Engineer: A tyrosine on one helix of the transcriptional repressor SdpR sits at the centre of this site, with two nanobody loops gathered around it. Here are the sequences.

Target: MATLTKDYGKYALLMKALGDETRAKIFDMLSEGEKCACNILEEFNITQPTLSYHMKILCESGLVNSRRDGVWTKYSINKESLDTIKIFFDDINMRFGK

Starting nanobody: QVQLVESGGGLVQPGGSLRLSCAASGISIEDSFAGWYRQAPGKQRELVARSYYSVVTEYADSVKGRFTISRDNDKSTVYLQMNSLKPEDTAVYYCNIEGLDPYTRYVIDSWGQGTQVTVSS

The two are predicted to dock like this:
């Protein structure tokens, strides 16, 4: 059961964004719901500039949405991007298992 | 140590083209943000174009359709192709590379010294 069209450039970008221990942990943390930058900083013992760098990668890849809420930036998982990765692996697994 | 050297600036007539180059040493540009910024006299530095990995992530609205950022990972070089140049494009253009130090995991934000682009008759 193959999918219609695959965009390997998009898959590679999404996987590259998760291909860092800190970013993988942040992404997992966001599974609990939307978080502000302050919540993330408390968990990871990293500097604000370093967090900003990681979040820029996650957001510009499309994996994470950001929004301003007053003085705070809040982050959440982009479901469509997560589904894209899931569908890619599900398709491979289904064909491999046949 | 990361070093960035820009080249390719100069004086050009309106409607002309230039290609800027930024040679990076001491870092692989594949895993970094690479971008071009510009600063006109009396103004703040502004983003022109930025890419991450193999994807262009942003162009300033004022340059869309005229400028193209690209990179050659084998030469560790980032390019800005500037077409249909206008007097308002006159500025010093700076290359920027932003990535993580592999040992400290702190962000490194490196800048070149800039190259002048002047667009006038």
């Amino acid at each position: 059961m193959a999918t219609l069209t695959k965009d390997y450039g998009k898959y590679a970008l999404l996987m590259k964004a998760l291909g860092d221990e800190t970013r993988a942990k942040i992404f997992d943390m966001l599974s609990e719901g939307e978080k502000c930058a302050c919540n993330i900083l408390e968990e990871f013992n990293i500097t604000q500039p370093t967090l900003s760098y990681h979040m820029k990668i996650l957001c510009e890849s499309g994996l994470v949405n950001s929004r301003r809420d007053g003085v705070w930036t809040k982050y959440s998982i982009n479901k469509e991007s997560l589904d894209t990765i899931k569908i890619f692996f599900d398709d491979i697994n289904m064909r491999f298992g046949k | 140590q990361v070093q960035l050297v820009e080249s390719g600036g100069g004086l050009v007539q309106p409607g002309g083209s230039l290609r800027l180059s930024c040679a990076a040493s001491g870092i692989s540009i594949e895993d970094s943000f690479a971008g071009w910024y510009r600063q006109a006299p009396g103004k703040q530095r502004e983003l022109v174009a930025r890419s991450y990995y193999s994807v262009v992530t942003e162009y300033a609205d004022s340059v869309k359709g005229r400028f193209t950022i690209s990179r050659d990972n084998d030469k560790s070089t980032v390019y800005l192709q500037m077409n249909s140049l206008k007097p308002e494009d006159t500025a010093v253009y700076y290359c920027n590379i932003e990535g993580l130090d592999p040992y400290t995991r702190y962000v490194i934000d490196s800048w070149g010294q800039g190259t002048q682009v002047t667009v006038s008759s």

What surrounds that tyrosine?

Analyst: It is the target's Tyr53, counting sequentially along each chain without antibody numbering. The binder's Phe33, Glu98, Leu100 and Val107 lie against it. Nearby, the target offers hydrophobic Leu13 and Ile57 and charged Lys16, Asp20, Lys56 and Glu60. All structures and outcomes here are computed predictions for the interface, not measurements. The baseline is the best design so far.

Engineer: Does binding survive Val56→Ile in the binder's CDR2?

Analyst: Yes, and it is predicted to improve. Valine makes no steady contact, while the larger isoleucine reaches the target's Leu13 and Glu60. That packing seems to outweigh the binder's Thr57 losing its hydrogen bond and contact with Glu60. This becomes the baseline.

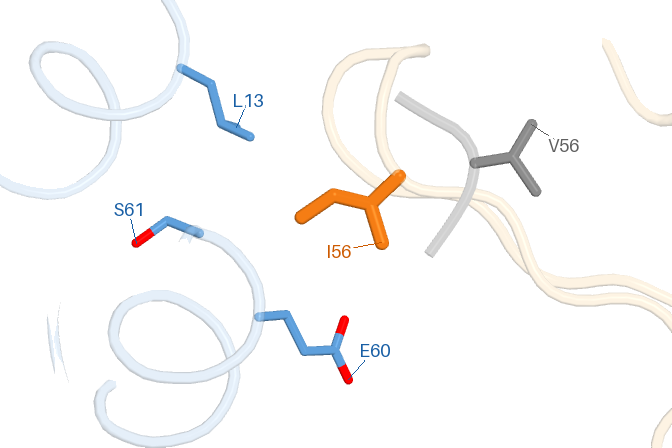
Val56→Ile near the target's Leu13, Glu60 and Ser61, with the old side chain gray, the new one orange and target residues blue. Here and below, any dashes link polar atoms that lie close in one sampled model; only those that persist from model to model count as bonds in the text.

Engineer: Do the binder's Tyr53→Phe and Tyr106→Glu together give better affinity?

Analyst: Yes, better predicted affinity, and both carry forward. In CDR2, the tyrosine lies against the target's Lys16, and the more hydrophobic phenylalanine adds Ala12 and Leu13. In CDR3, Tyr106 only grazes the target's Thr50, whereas glutamate hydrogen-bonds to Thr47 and Thr50. Either edit could account for the gain.

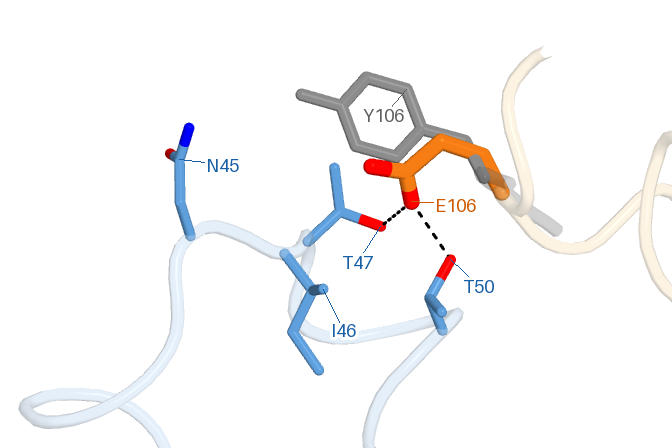
Tyr106→Glu beside the target's Thr47 and Thr50.

Engineer: Is binding lost with Ser32→Ala in CDR1?

Analyst: No, it's preserved in the prediction. Serine has no steady contact and alanine merely brushes the target's Tyr53, so little seems at stake. The baseline stays.

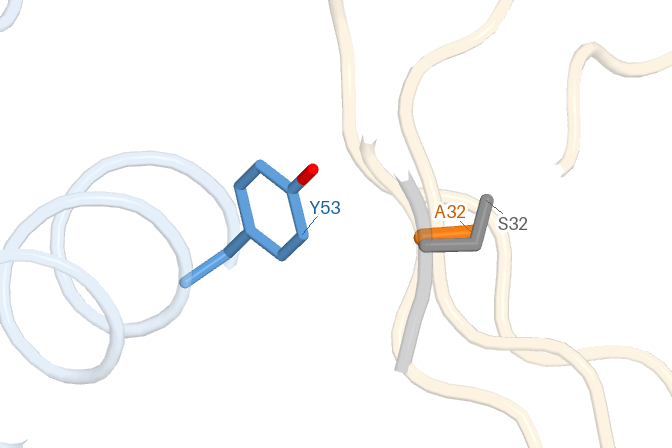
Ser32→Ala near the target's Tyr53.

Engineer: Does Phe33→Asn, next door, raise, lower or preserve binding?

Analyst: It lowers predicted binding. Phenylalanine spans the target's Tyr53, Lys56, Ile57 and Glu60, while small, polar asparagine only skims Tyr53 and Ile57. The binder's Tyr52 and Phe53 pick up contacts, apparently too little to replace the ring. Phe33 remains.

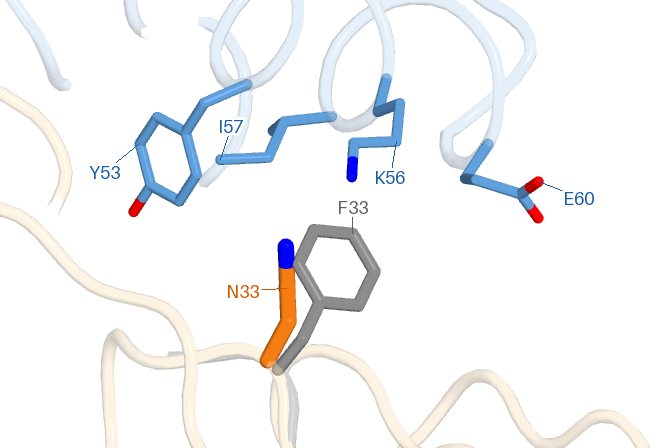
Phe33→Asn facing the target's Tyr53, Lys56, Ile57 and Glu60.

Engineer: Imagine a variant differing only by Leu100→Phe in CDR3. How does its affinity compare?

Analyst: Far lower predicted affinity, so leucine stays. It nestles against the target's Tyr53 and His54. The rigid ring may be too bulky there, but this variant yields no reliable bound arrangement, so that is a guess.

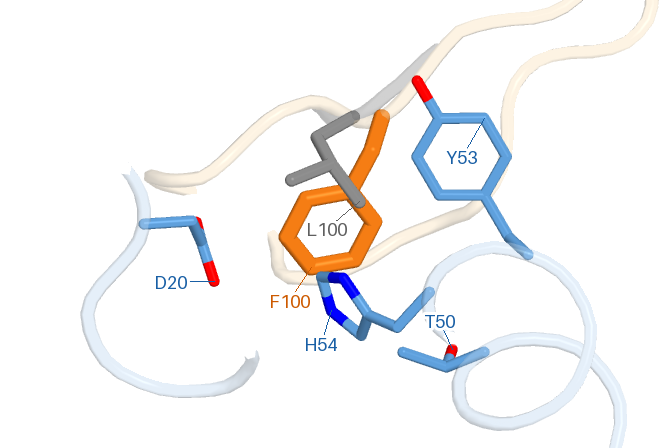
Leu100→Phe near the target's Asp20, Thr50, Tyr53 and His54.

Engineer: What does Glu106→Asp do to target engagement?

Analyst: Probably nothing much, going by the prediction. The shorter aspartate gives up the hydrogen bonds to the target's Thr47 and Thr50 and just grazes Thr50. Those bonds may therefore be worth less than they look. The baseline keeps glutamate.

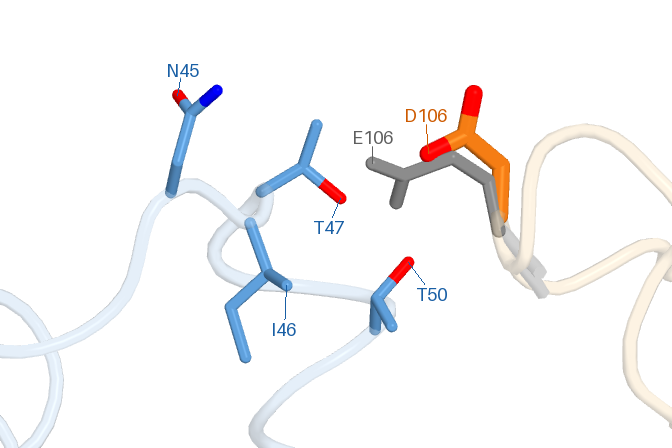
Glu106→Asp beside the target's Thr47 and Thr50.

Engineer: Does binding survive Phe33→Trp intact?

Analyst: No, it is predicted to weaken, and the edit is dropped. Tryptophan retains the target's Tyr53, Lys56 and Glu60 but misses Ile57. Shape seems to matter here as well as aromatic character.

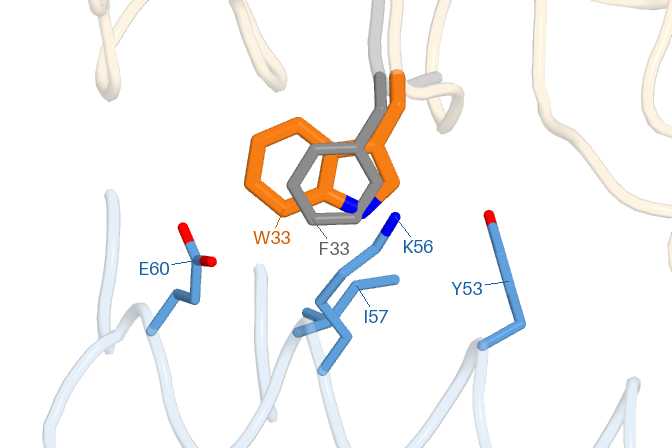
Phe33→Trp facing the target's Tyr53, Lys56, Ile57 and Glu60.

Engineer: Does Asp31→Met in CDR1 give better affinity than the baseline?

Analyst: No, much poorer predicted affinity, so aspartate stays. Both residues hydrogen-bond through their backbone to the target's Tyr53, but neutral methionine cannot keep the salt bridge to Lys16. Losing that charge pairing is a plausible cause.

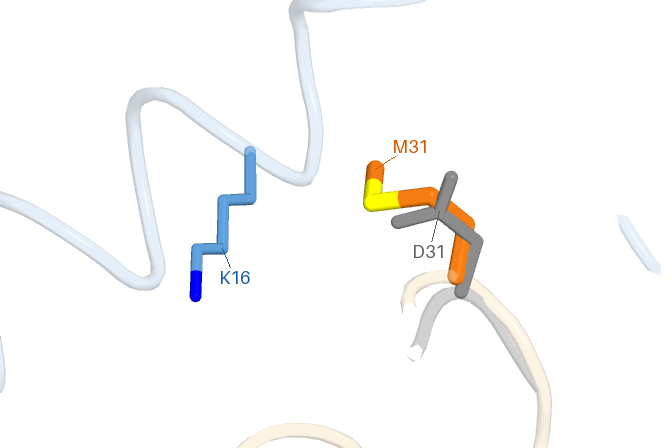
Asp31→Met near the target's Lys16.

Engineer: Is binding lost with Tyr52→Leu in CDR2?

Analyst: No, the prediction shows a gain, making this the new baseline. Tyrosine touches the target's Leu13, Lys16 and Ile57, and leucine keeps only Ile57. However, the binder's Phe53 now reaches Ala17 and Ile57, and its Arg50 is no longer close to the target's like-charged Lys56. The smaller side chain may let its neighbour settle in.

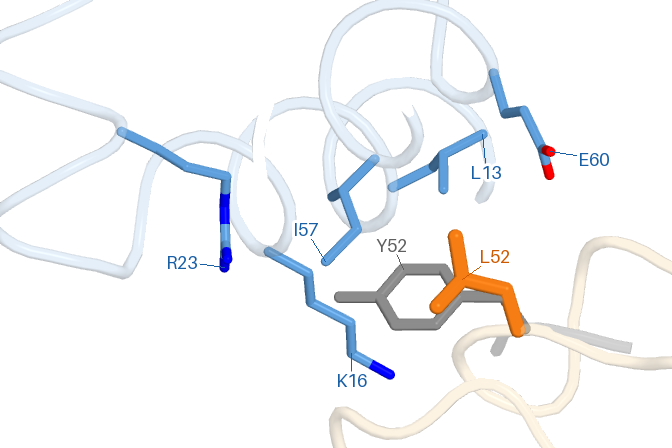
Tyr52→Leu near the target's Leu13, Lys16 and Ile57.

Engineer: Do Ser54→Gly, Val55→Ile and Glu58→Lys, all in CDR2, raise, lower or preserve binding?

Analyst: They raise predicted binding, and all three join the baseline. None of the old residues has a steady contact at this stage. Of the new ones, only Ile55 does, resting on the target's Leu13 and Lys16. That hydrophobic contact could explain the gain, which comes despite Arg50 nearing Lys56 again, but effects on loop shape or charge cannot be excluded.

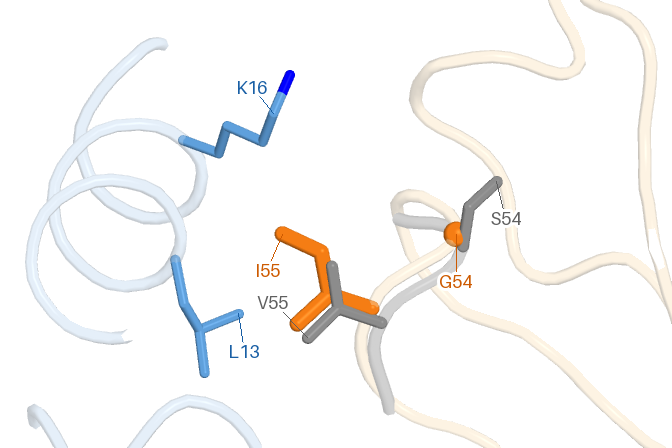
Val55→Ile and Ser54→Gly near the target's Leu13 and Lys16.

Engineer: Picture the baseline with Ser28→Thr and Ser32→Ala in CDR1. How does it compare?

Analyst: Its predicted affinity is comparable, so neither is kept. Position 28 makes no steady contact either way, and both residues at 32 only brush the target's Tyr53.

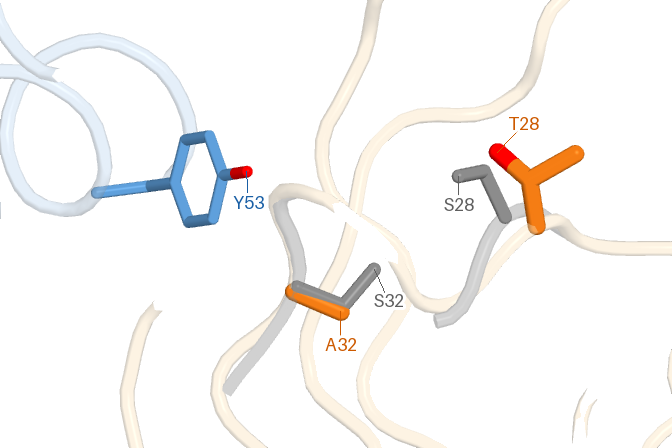
Ser32→Ala and Ser28→Thr, with the target's Tyr53.

Engineer: Predict the consequence of Asp31→Asn, Phe33→Glu and Glu98→Asp.

Analyst: Probably much weaker engagement, and the baseline stands. Glu33 trades the ring's broad packing for a salt bridge to the target's Lys56, while sitting near the like-charged Glu60. In CDR3, Asp98 still touches the target's Tyr53 but loses glutamate's bridge to Lys56. Asp31, which in this baseline shows only its backbone bond to Tyr53, gives way to an asparagine bonded to Lys16. The binder's Glu30 also pairs with Lys16, and its Ile56 leaves Glu60. The new polar contacts apparently fail to compensate, though no single edit can be blamed.

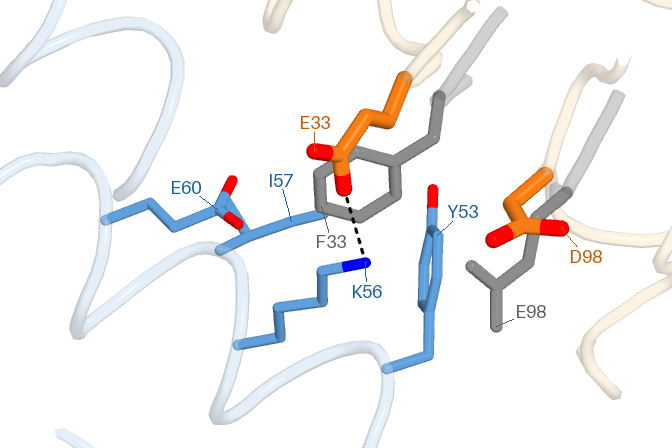
Phe33→Glu and Glu98→Asp near the target's Tyr53, Lys56, Ile57 and Glu60.

Engineer: Does binding survive Ile55→Val with Gly99→Ala?

Analyst: No, it weakens in the prediction, so both are discarded. Valine loses isoleucine's hold on the target's Leu13 and Lys16, while CDR3 position 99 skims the target's Tyr53 either way. This fits a useful role for Ile55, although replacing a flexible glycine could also cost something.

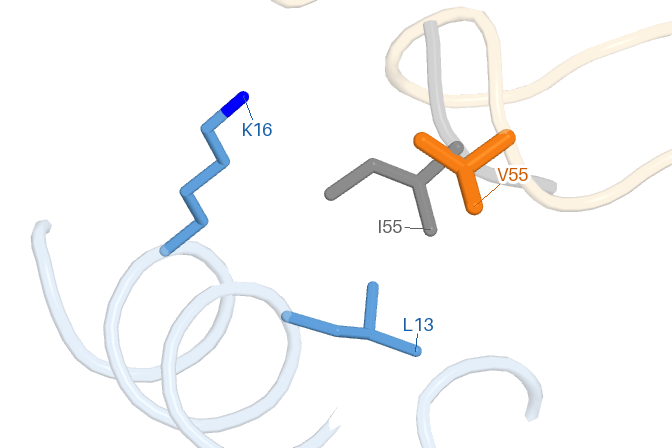
Ile55→Val near the target's Leu13 and Lys16.

Engineer: Does Phe33→Val give better affinity?

Analyst: No, far poorer predicted affinity, and phenylalanine stays. Valine touches the target's Tyr53 and Ile57 but falls short of Lys56 and Glu60. The binder's Arg50 and Leu52 take up contact with those two, while Ile56 loses Glu60. Hydrophobicity without the ring's reach seems insufficient.

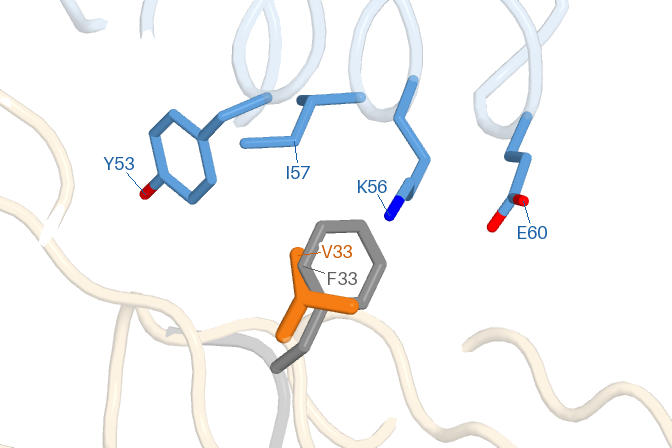
Phe33→Val facing the target's Tyr53, Lys56, Ile57 and Glu60.

Engineer: Is binding lost with Ile108→Val in CDR3?

Analyst: No, predicted binding holds level. Neither side chain steadily touches the target, which probably explains it. The baseline is unchanged.

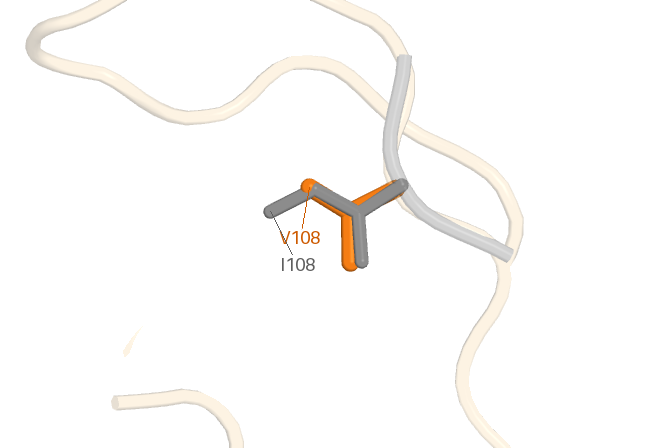
Ile108→Val, with no target residue close enough to draw.

Engineer: Do Ser28→Thr and Ala34→Val in CDR1, plus Tyr103→Glu in CDR3, raise, lower or preserve binding?

Analyst: They preserve predicted binding and are not adopted. None of these positions has a steady target contact before or after, so even the added charge appears to go unnoticed.

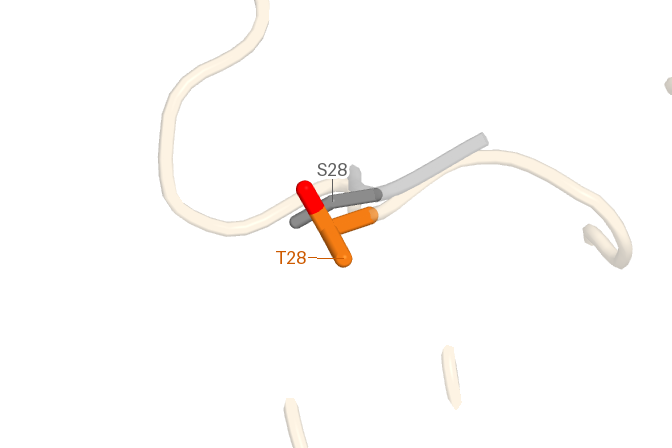
Ser28→Thr, with no target residue close enough to draw.

Engineer: Which design is best overall?

Analyst: The one carrying Tyr52→Leu, Tyr53→Phe, Ser54→Gly, Val55→Ile, Val56→Ile, Glu58→Lys and Tyr106→Glu. It is predicted to bind far better than the start, with a confidently modelled interface.

Its sequence: QVQLVESGGGLVQPGGSLRLSCAASGISIEDSFAGWYRQAPGKQRELVARSLFGIITKYADSVKGRFTISRDNDKSTVYLQMNSLKPEDTAVYYCNIEGLDPYTREVIDSWGQGTQVTVSS

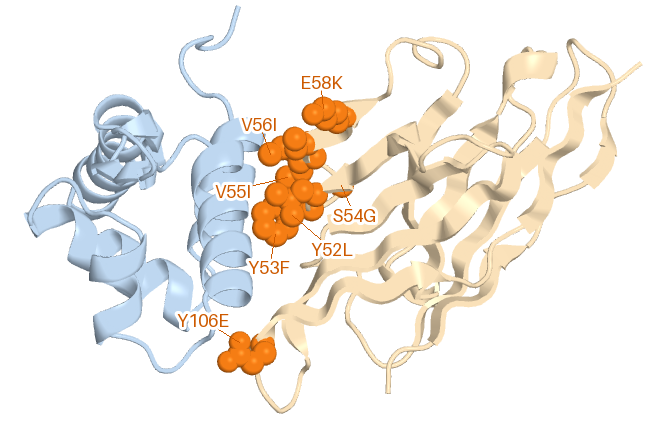
The final complex, with the target pale blue, the binder pale orange and side chains that differ from the start as orange spheres.

Engineer: So what does this target want from a binder?

Analyst: The predictions favor hydrophobic side chains of the right size, edged by complementary charges. The binder's Phe33 spans the target's Tyr53, Lys56, Ile57 and Glu60, with Leu100 and Val107 also enclosing that tyrosine. In CDR2, Leu52, Phe53, Ile55 and Ile56 together cover the patch around the target's Leu13, Lys16 and Ile57.

Aspartate is favored over methionine at binder position 31, although its bridge to Lys16 is absent from the final model. The binder's Arg50, Glu98 and Arg105 pair with the target's Glu60, Lys56 and Asp20 respectively, though none is tested alone. Position 106 accepts either acidic residue, and the edits tried at 28, 32, 34, 103 and 108 make little difference. The predictions argue against smaller, polar or bulkier replacements for Phe33, phenylalanine at 100, and valine at 56 or, less certainly, at 55.